Biochemist: The target is a DUF2116 family Zn-ribbon domain-containing protein from Bacteroidota, possibly just one domain of it.

Target: MEPATTRPCLACGKPVKGRIDKKFCDDYCRNVYNNQTKLDESTLVRQIINTLKKNRRILADFLGDKGITKVAKTKLLQAGFQFSYHTHQYVNQKGDIYFFCFEYGYLPLESDWYLLVKRKEEKKEQ

Starting 65-residue minibinder: MTVFEELYRRFGPSAAFPLFERLLEELREDGIEVSPEDIDAFEEFARRNGLDEAYRRFLKRYRRS

Where is the site?

Structural biologist: It spans the target's helical stretch from Asp40 to Arg56, plus nearby strand and loop residues, including Ser84 to His88 and Phe102. All structures and binding effects here are predictions from computer-modelled interfaces, not measurements.

Biochemist: What does editing the binder's loop, valine 34 to phenylalanine, do?

Structural biologist: Val34 has no assignable contacts, since the starting binder cannot be placed reliably. The modelled interface improves, and this becomes the baseline. Phe34 rests against target Thr87 and Phe102, probably supplying a nonpolar anchor.

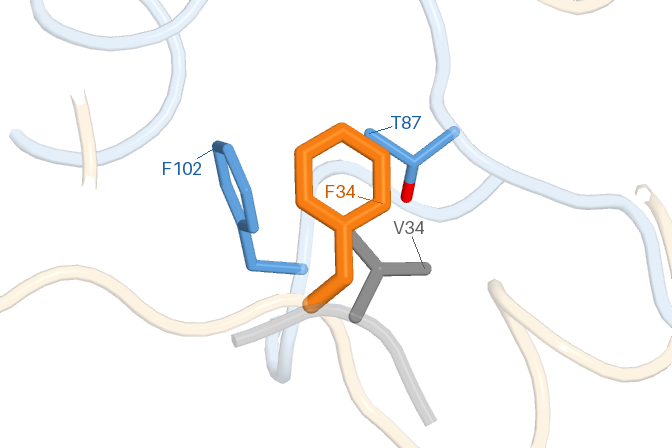
Valine 34 to phenylalanine near target Thr87 and Phe102, with the old side chain gray, the new orange and target residues blue. Throughout, dashed lines are the polar contacts of just the one model drawn; some don't hold up in repeat predictions, and the text doesn't count them.

Biochemist: And glutamate 6 to arginine, in the binder's helix 1?

Structural biologist: Glu6 grazes target Leu44. The mutant scores below the baseline and is dropped. Its placement is uncertain, so contacts cannot explain why.

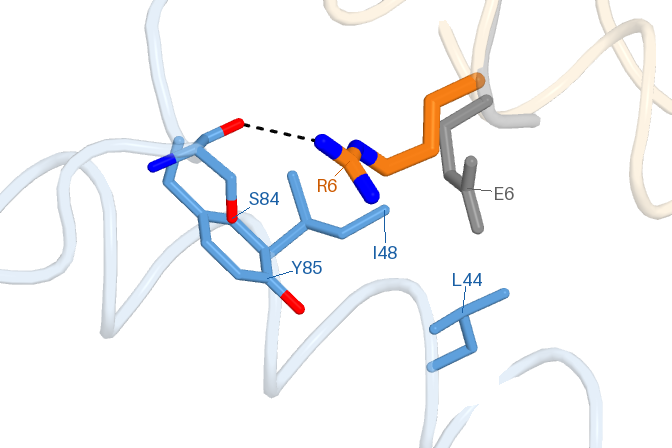
Glutamate 6 to arginine, with target Leu44, Ile48, Ser84 and Tyr85.

Biochemist: What about proline 18 to arginine, isoleucine 32 to leucine, aspartate 38 to glycine and aspartate 52 to glutamate together?

Structural biologist: Binder Pro18 and Asp52 make no consistent contact. Ile32 lies against target Lys53, Arg56 and Phe102, and Asp38 hydrogen-bonds to target Thr87 and His88. This mutant is predicted to bind far more tightly and becomes the baseline. Arg18 forms a salt bridge with target Glu41, Leu32 keeps the same partners, Gly38 only brushes its neighbours, and Glu52 stays unengaged. Binder Leu27 and Phe34 gain target Ile49 and Leu52 respectively, while backbone bonds to target His86 disappear. The salt bridge may help, but no edit can be credited alone.

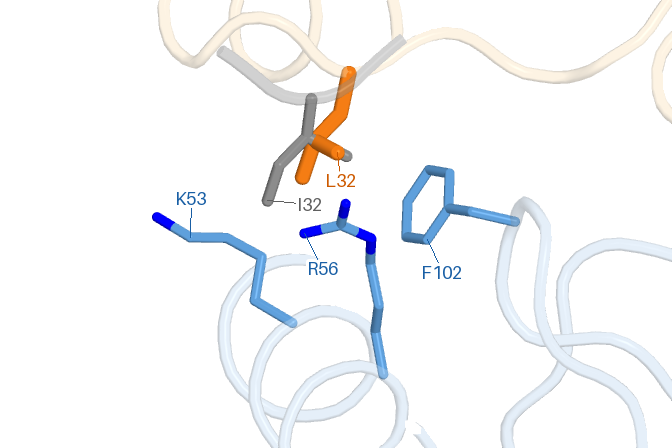
Isoleucine 32 to leucine, with target Lys53, Arg56 and Phe102.

Biochemist: How does aspartate 30 to alanine fare, in the binder's helix 2?

Structural biologist: Asp30 forms a salt bridge with target Lys53. The modelled interface deteriorates, so aspartate stays. Ala30 hardly reaches the lysine, and losing the charge pair is the likely cost.

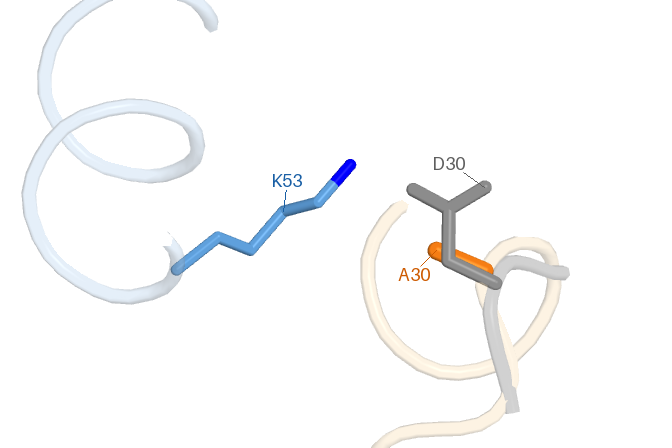
Aspartate 30 to alanine, with target Lys53.

Biochemist: Suppose we combine leucine 7 to phenylalanine, leucine 19 to glutamate, leucine 23 to glutamate and glutamate 37 to phenylalanine?

Structural biologist: On the target, the binder's Leu7 covers Leu44 and Ile48, its Leu19 meets Glu41 and Val45, its Leu23 spans Val45, Ile48 and Ile49, and its Glu37 touches His88. The mutant scores far below the baseline and is discarded, with no dependable binding arrangement. Burying carboxylates against nonpolar side chains is plausibly costly, though the edits cannot be separated.

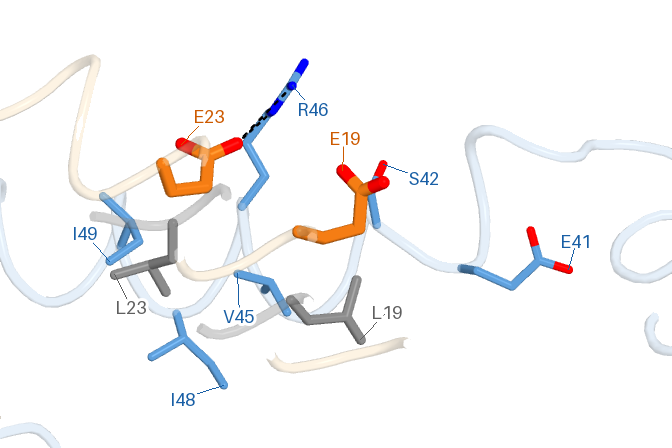
Leucine 23 to glutamate and leucine 19 to glutamate, with target Glu41, Val45, Ile48 and Ile49.

Biochemist: And glutamate 33 to phenylalanine, in the binder's loop?

Structural biologist: Glu33 skims target Phe102. Predicted binding is essentially unchanged, and the baseline stands. Phe33 also just skims it, suggesting this position is too peripheral to exploit a ring.

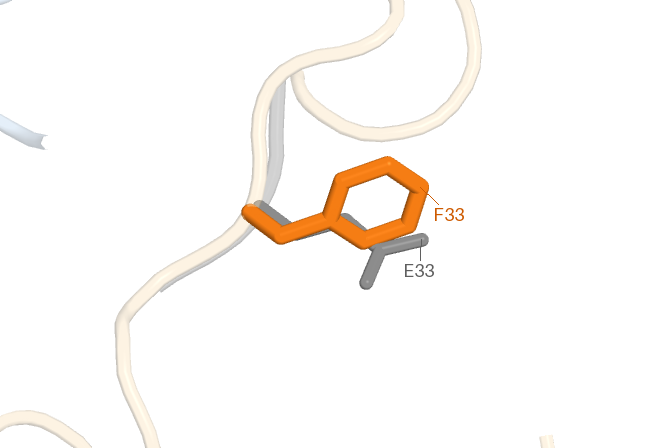
Glutamate 33 to phenylalanine, with no target residue close enough to draw.

Biochemist: What does leucine 19 to glutamine do by itself?

Structural biologist: Binder Leu19 sits against target Glu41 and Val45. The mutant is predicted to bind more weakly, so leucine remains. Gln19 retains only Val45, and contacts rearrange elsewhere, with binder Leu7 leaving target Leu44. A polar amide probably suits this spot less well.

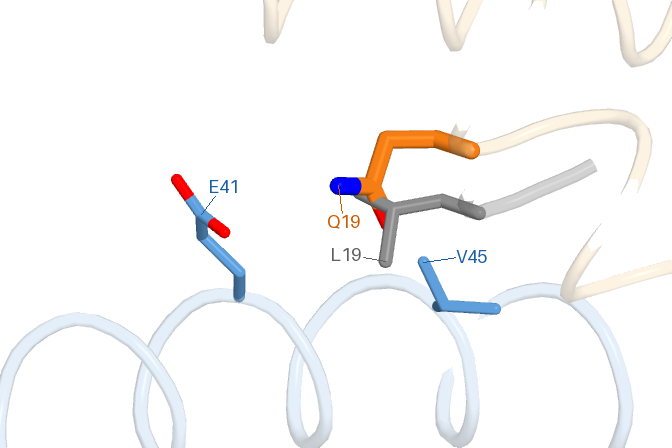
Leucine 19 to glutamine, with target Glu41 and Val45.

Biochemist: How about leucine 19 to arginine, leucine 32 to valine, glutamate 33 to aspartate and glutamate 37 to histidine?

Structural biologist: Binder Leu19 meets target Glu41 and Val45, and Leu32 meets target Lys53, Arg56 and Phe102. Binder Glu33 and Glu37 lie by target Phe102 and His88 respectively. The modelled interface deteriorates sharply, and none is kept. The binder has no trustworthy placement. Losing Leu19 may contribute, given the glutamine result.

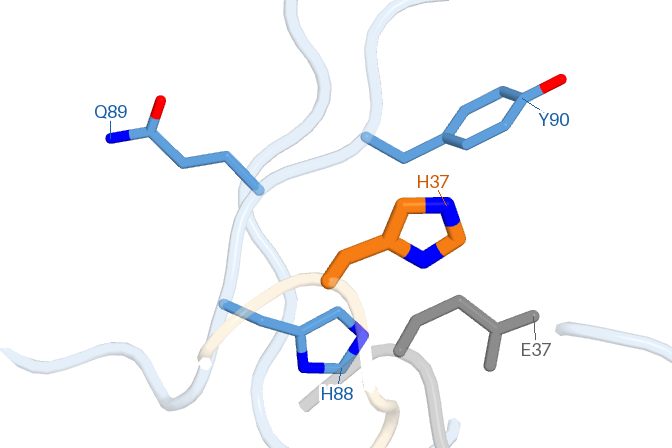
Glutamate 37 to histidine, with target His88, Gln89 and Tyr90.

Biochemist: And valine 3 to isoleucine, alanine 15 to arginine, leucine 23 to valine and glycine 38 to alanine?

Structural biologist: Binder Val3 touches target Ile48, and Leu23 covers target Val45, Ile48 and Ile49. Binder Ala15 is just within reach of target Glu41, as Gly38 is of target Thr87 and His88. The mutant scores about level with the baseline, which is retained. Ile3 and Val23 keep their partners, Arg15 pairs with target Glu41, and Ala38 settles against target His88. Binder Phe11 loses target Asp40. These edits may be individually mild or may offset one another.

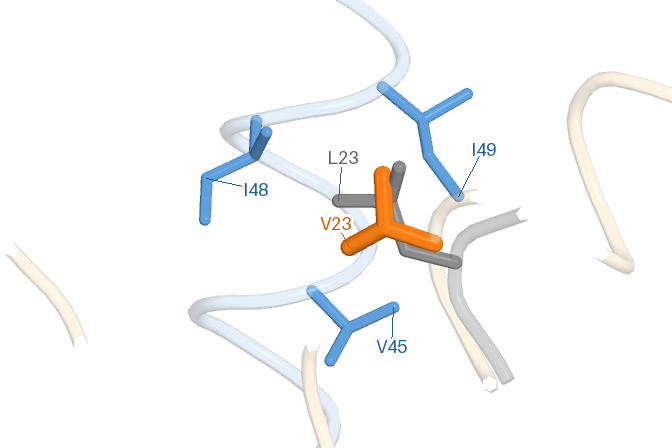
Leucine 23 to valine, with target Val45, Ile48 and Ile49.

Biochemist: What happens with glutamate 26 to valine, in the binder's helix 2?

Structural biologist: Glu26 leans on target Ile49. Predicted binding is much weaker, so glutamate stays. Val26 still touches Ile49, and the contacts leave the drop unexplained. Valine's poorer fit to helices is one possibility.

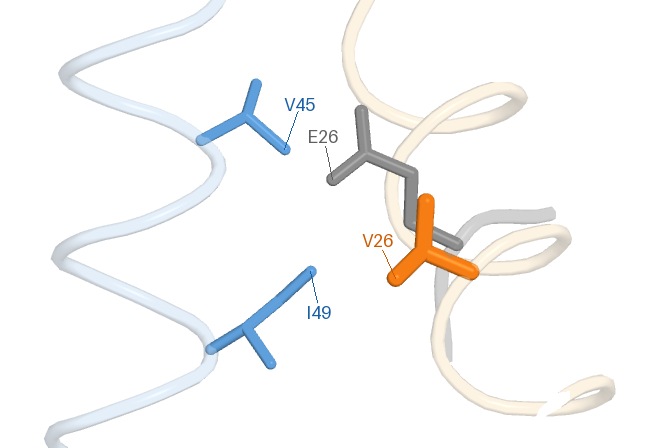
Glutamate 26 to valine, with target Val45 and Ile49.

Biochemist: And alanine 41 to tyrosine, in the binder's helix 3?

Structural biologist: Ala41 has no lasting target contact. The mutant scores below the baseline and is set aside. Tyr41 reaches target His88 and Gln89, but binder Leu7, Phe11 and Phe34 lose target Leu44, Asp40 and Leu52 respectively. The ring may nudge the binder out of position.

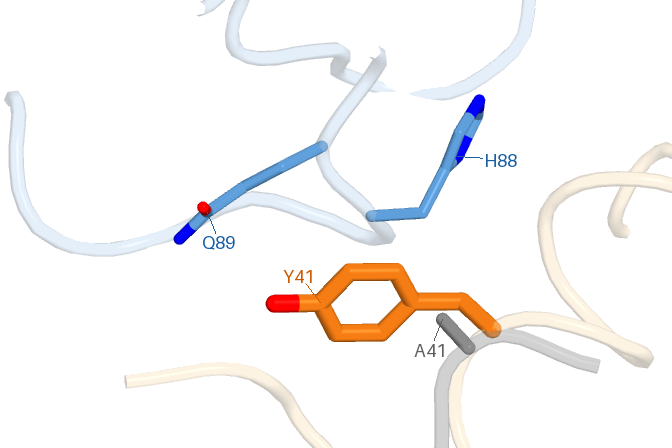
Alanine 41 to tyrosine, with target His88 and Gln89.

Biochemist: What about valine 3 to methionine, in the binder's helix 1?

Structural biologist: Val3 rests on target Ile48. The modelled interface deteriorates markedly, and valine is kept. Met3 extends to target Leu52 as well, while binder Phe34 loses Leu52 and Phe11 loses target Asp40. The longer chain may crowd out Phe34.

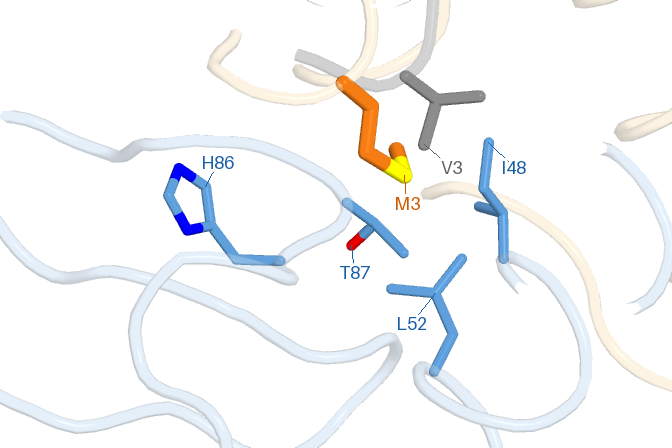
Valine 3 to methionine, with target Ile48, Leu52, His86 and Thr87.

Biochemist: In that same helix, how does arginine 10 to isoleucine fare?

Structural biologist: Arg10 lies along target Leu44. The mutant is predicted to bind more weakly and is not adopted. Ile10 still meets Leu44, but binder Leu7 loses it, and Phe11 loses target Asp40. The shorter, branched side chain may seat the helix less well.

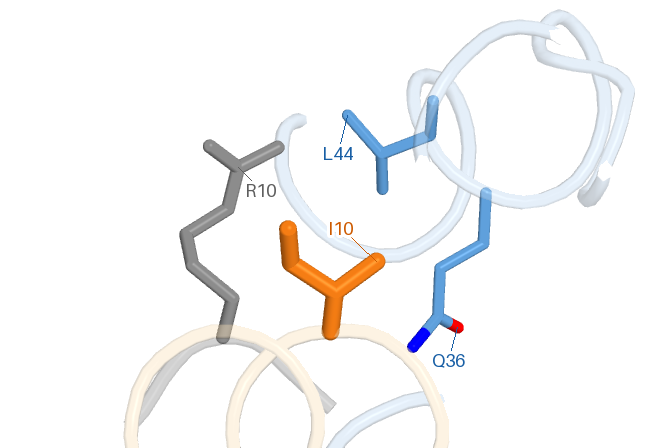
Arginine 10 to isoleucine, with target Gln36 and Leu44.

Biochemist: And leucine 23 to phenylalanine, in the binder's helix 2?

Structural biologist: Leu23 spans target Val45, Ile48 and Ile49. This one scores far below the baseline, so leucine stays. Phe23 trades Val45 for target Leu52, and binder Leu7 loses both target Leu44 and Ile48. The ring seems too bulky, prying helix 1 away.

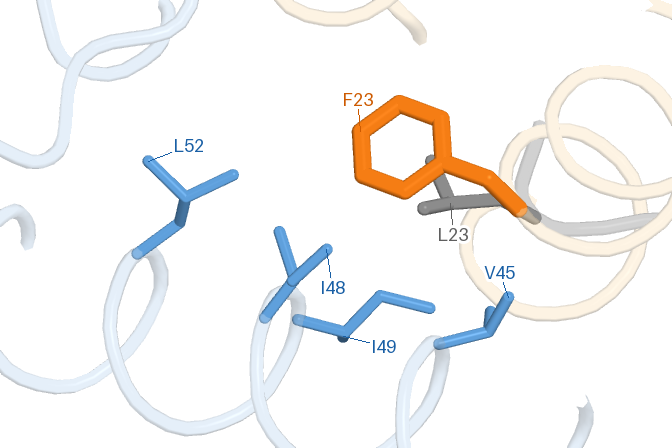
Leucine 23 to phenylalanine, with target Val45, Ile48, Ile49 and Leu52.

Biochemist: What does glutamate 6 to arginine do on the present baseline?

Structural biologist: Binder Glu6 now sits against target Leu44. The modelled interface improves, giving a new baseline. Arg6 lies against target Ile48 and Tyr85, and hydrogen-bonds to Tyr85 and the target's Ser84 backbone. Binder Arg10 gains a salt bridge with target Asp40. Since this edit scored lower earlier, its benefit probably depends on the intervening edits positioning the binder.

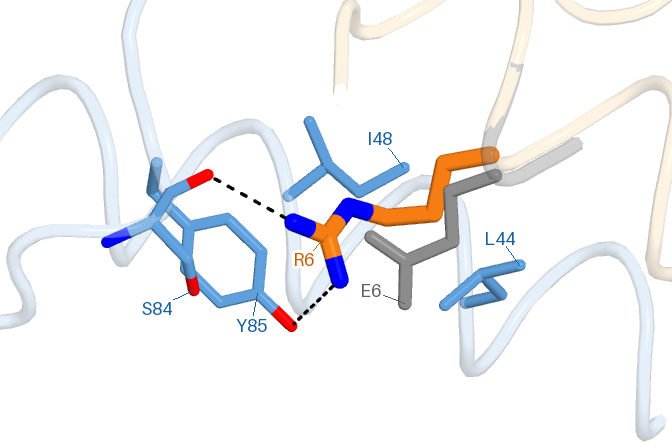
Glutamate 6 to arginine, with target Leu44, Ile48, Ser84 and Tyr85.

Biochemist: And leucine 32 to arginine, in the binder's loop?

Structural biologist: Leu32 nestles against target Lys53, Arg56 and Phe102. Predicted binding weakens, so leucine is retained. The binder shifts, and Arg32 forms salt bridges with target Glu103 and Glu121 but approaches the positive target residues Arg56 and Lys118. Binder Arg10 loses target Asp40 and Leu44. Repulsion and lost packing probably outweigh the new pairs.

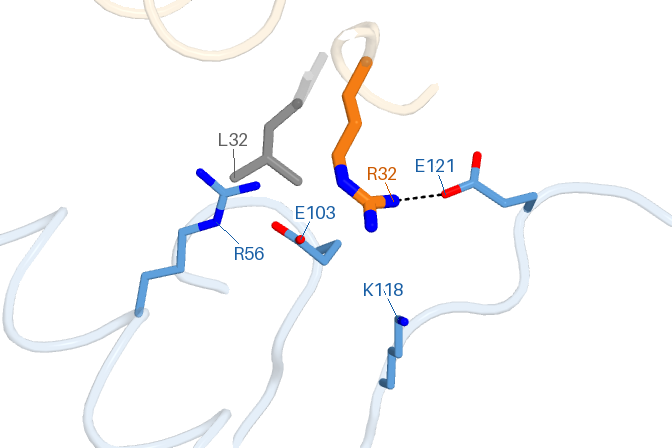
Leucine 32 to arginine, with the old binder laid onto the new pose, near target Arg56, Glu103, Lys118 and Glu121.

Biochemist: Which design comes out best, and what does this target want?

Structural biologist: The best carries Arg6, Arg18, Leu32, Phe34, Gly38 and Glu52. It scores far above the start, with a confidently modelled interface.

Final sequence: MTVFERLYRRFGPSAAFRLFERLLEELREDGLEFSPEGIDAFEEFARRNGLEEAYRRFLKRYRRS

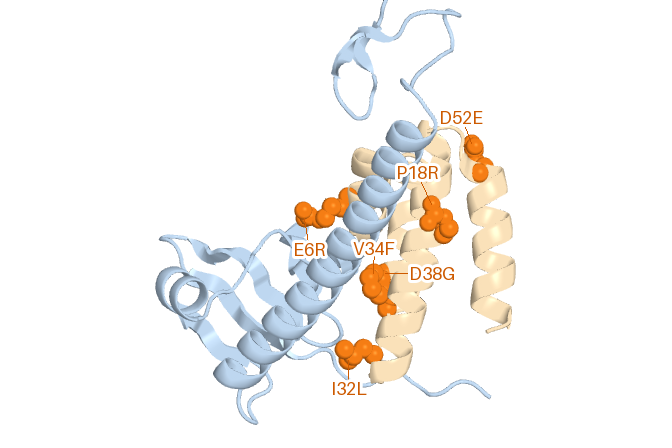
The final complex, with the target pale blue, the binder pale orange and side chains that differ from the start as orange spheres.

Structural biologist: The predictions favor aliphatic side chains at binder positions 3, 7, 19, 23 and 27, covering target Leu44, Val45, Ile48 and Ile49. Binder Phe34 meets target Leu52 and Thr87, while binder Leu32 lies against target Lys53, Arg56 and Phe102. Around this core, they favor complementary charges: binder Arg10, Arg18 and Asp30 facing target Asp40, Glu41 and Lys53 respectively. Binder Glu26 is worth keeping, and Arg6 helps once the other retained edits are present. They disfavor methionine at binder position 3, aromatic bulk at 23 or 41, polar replacements at 19, and arginine at 32, especially where a new contact comes at the expense of existing packing.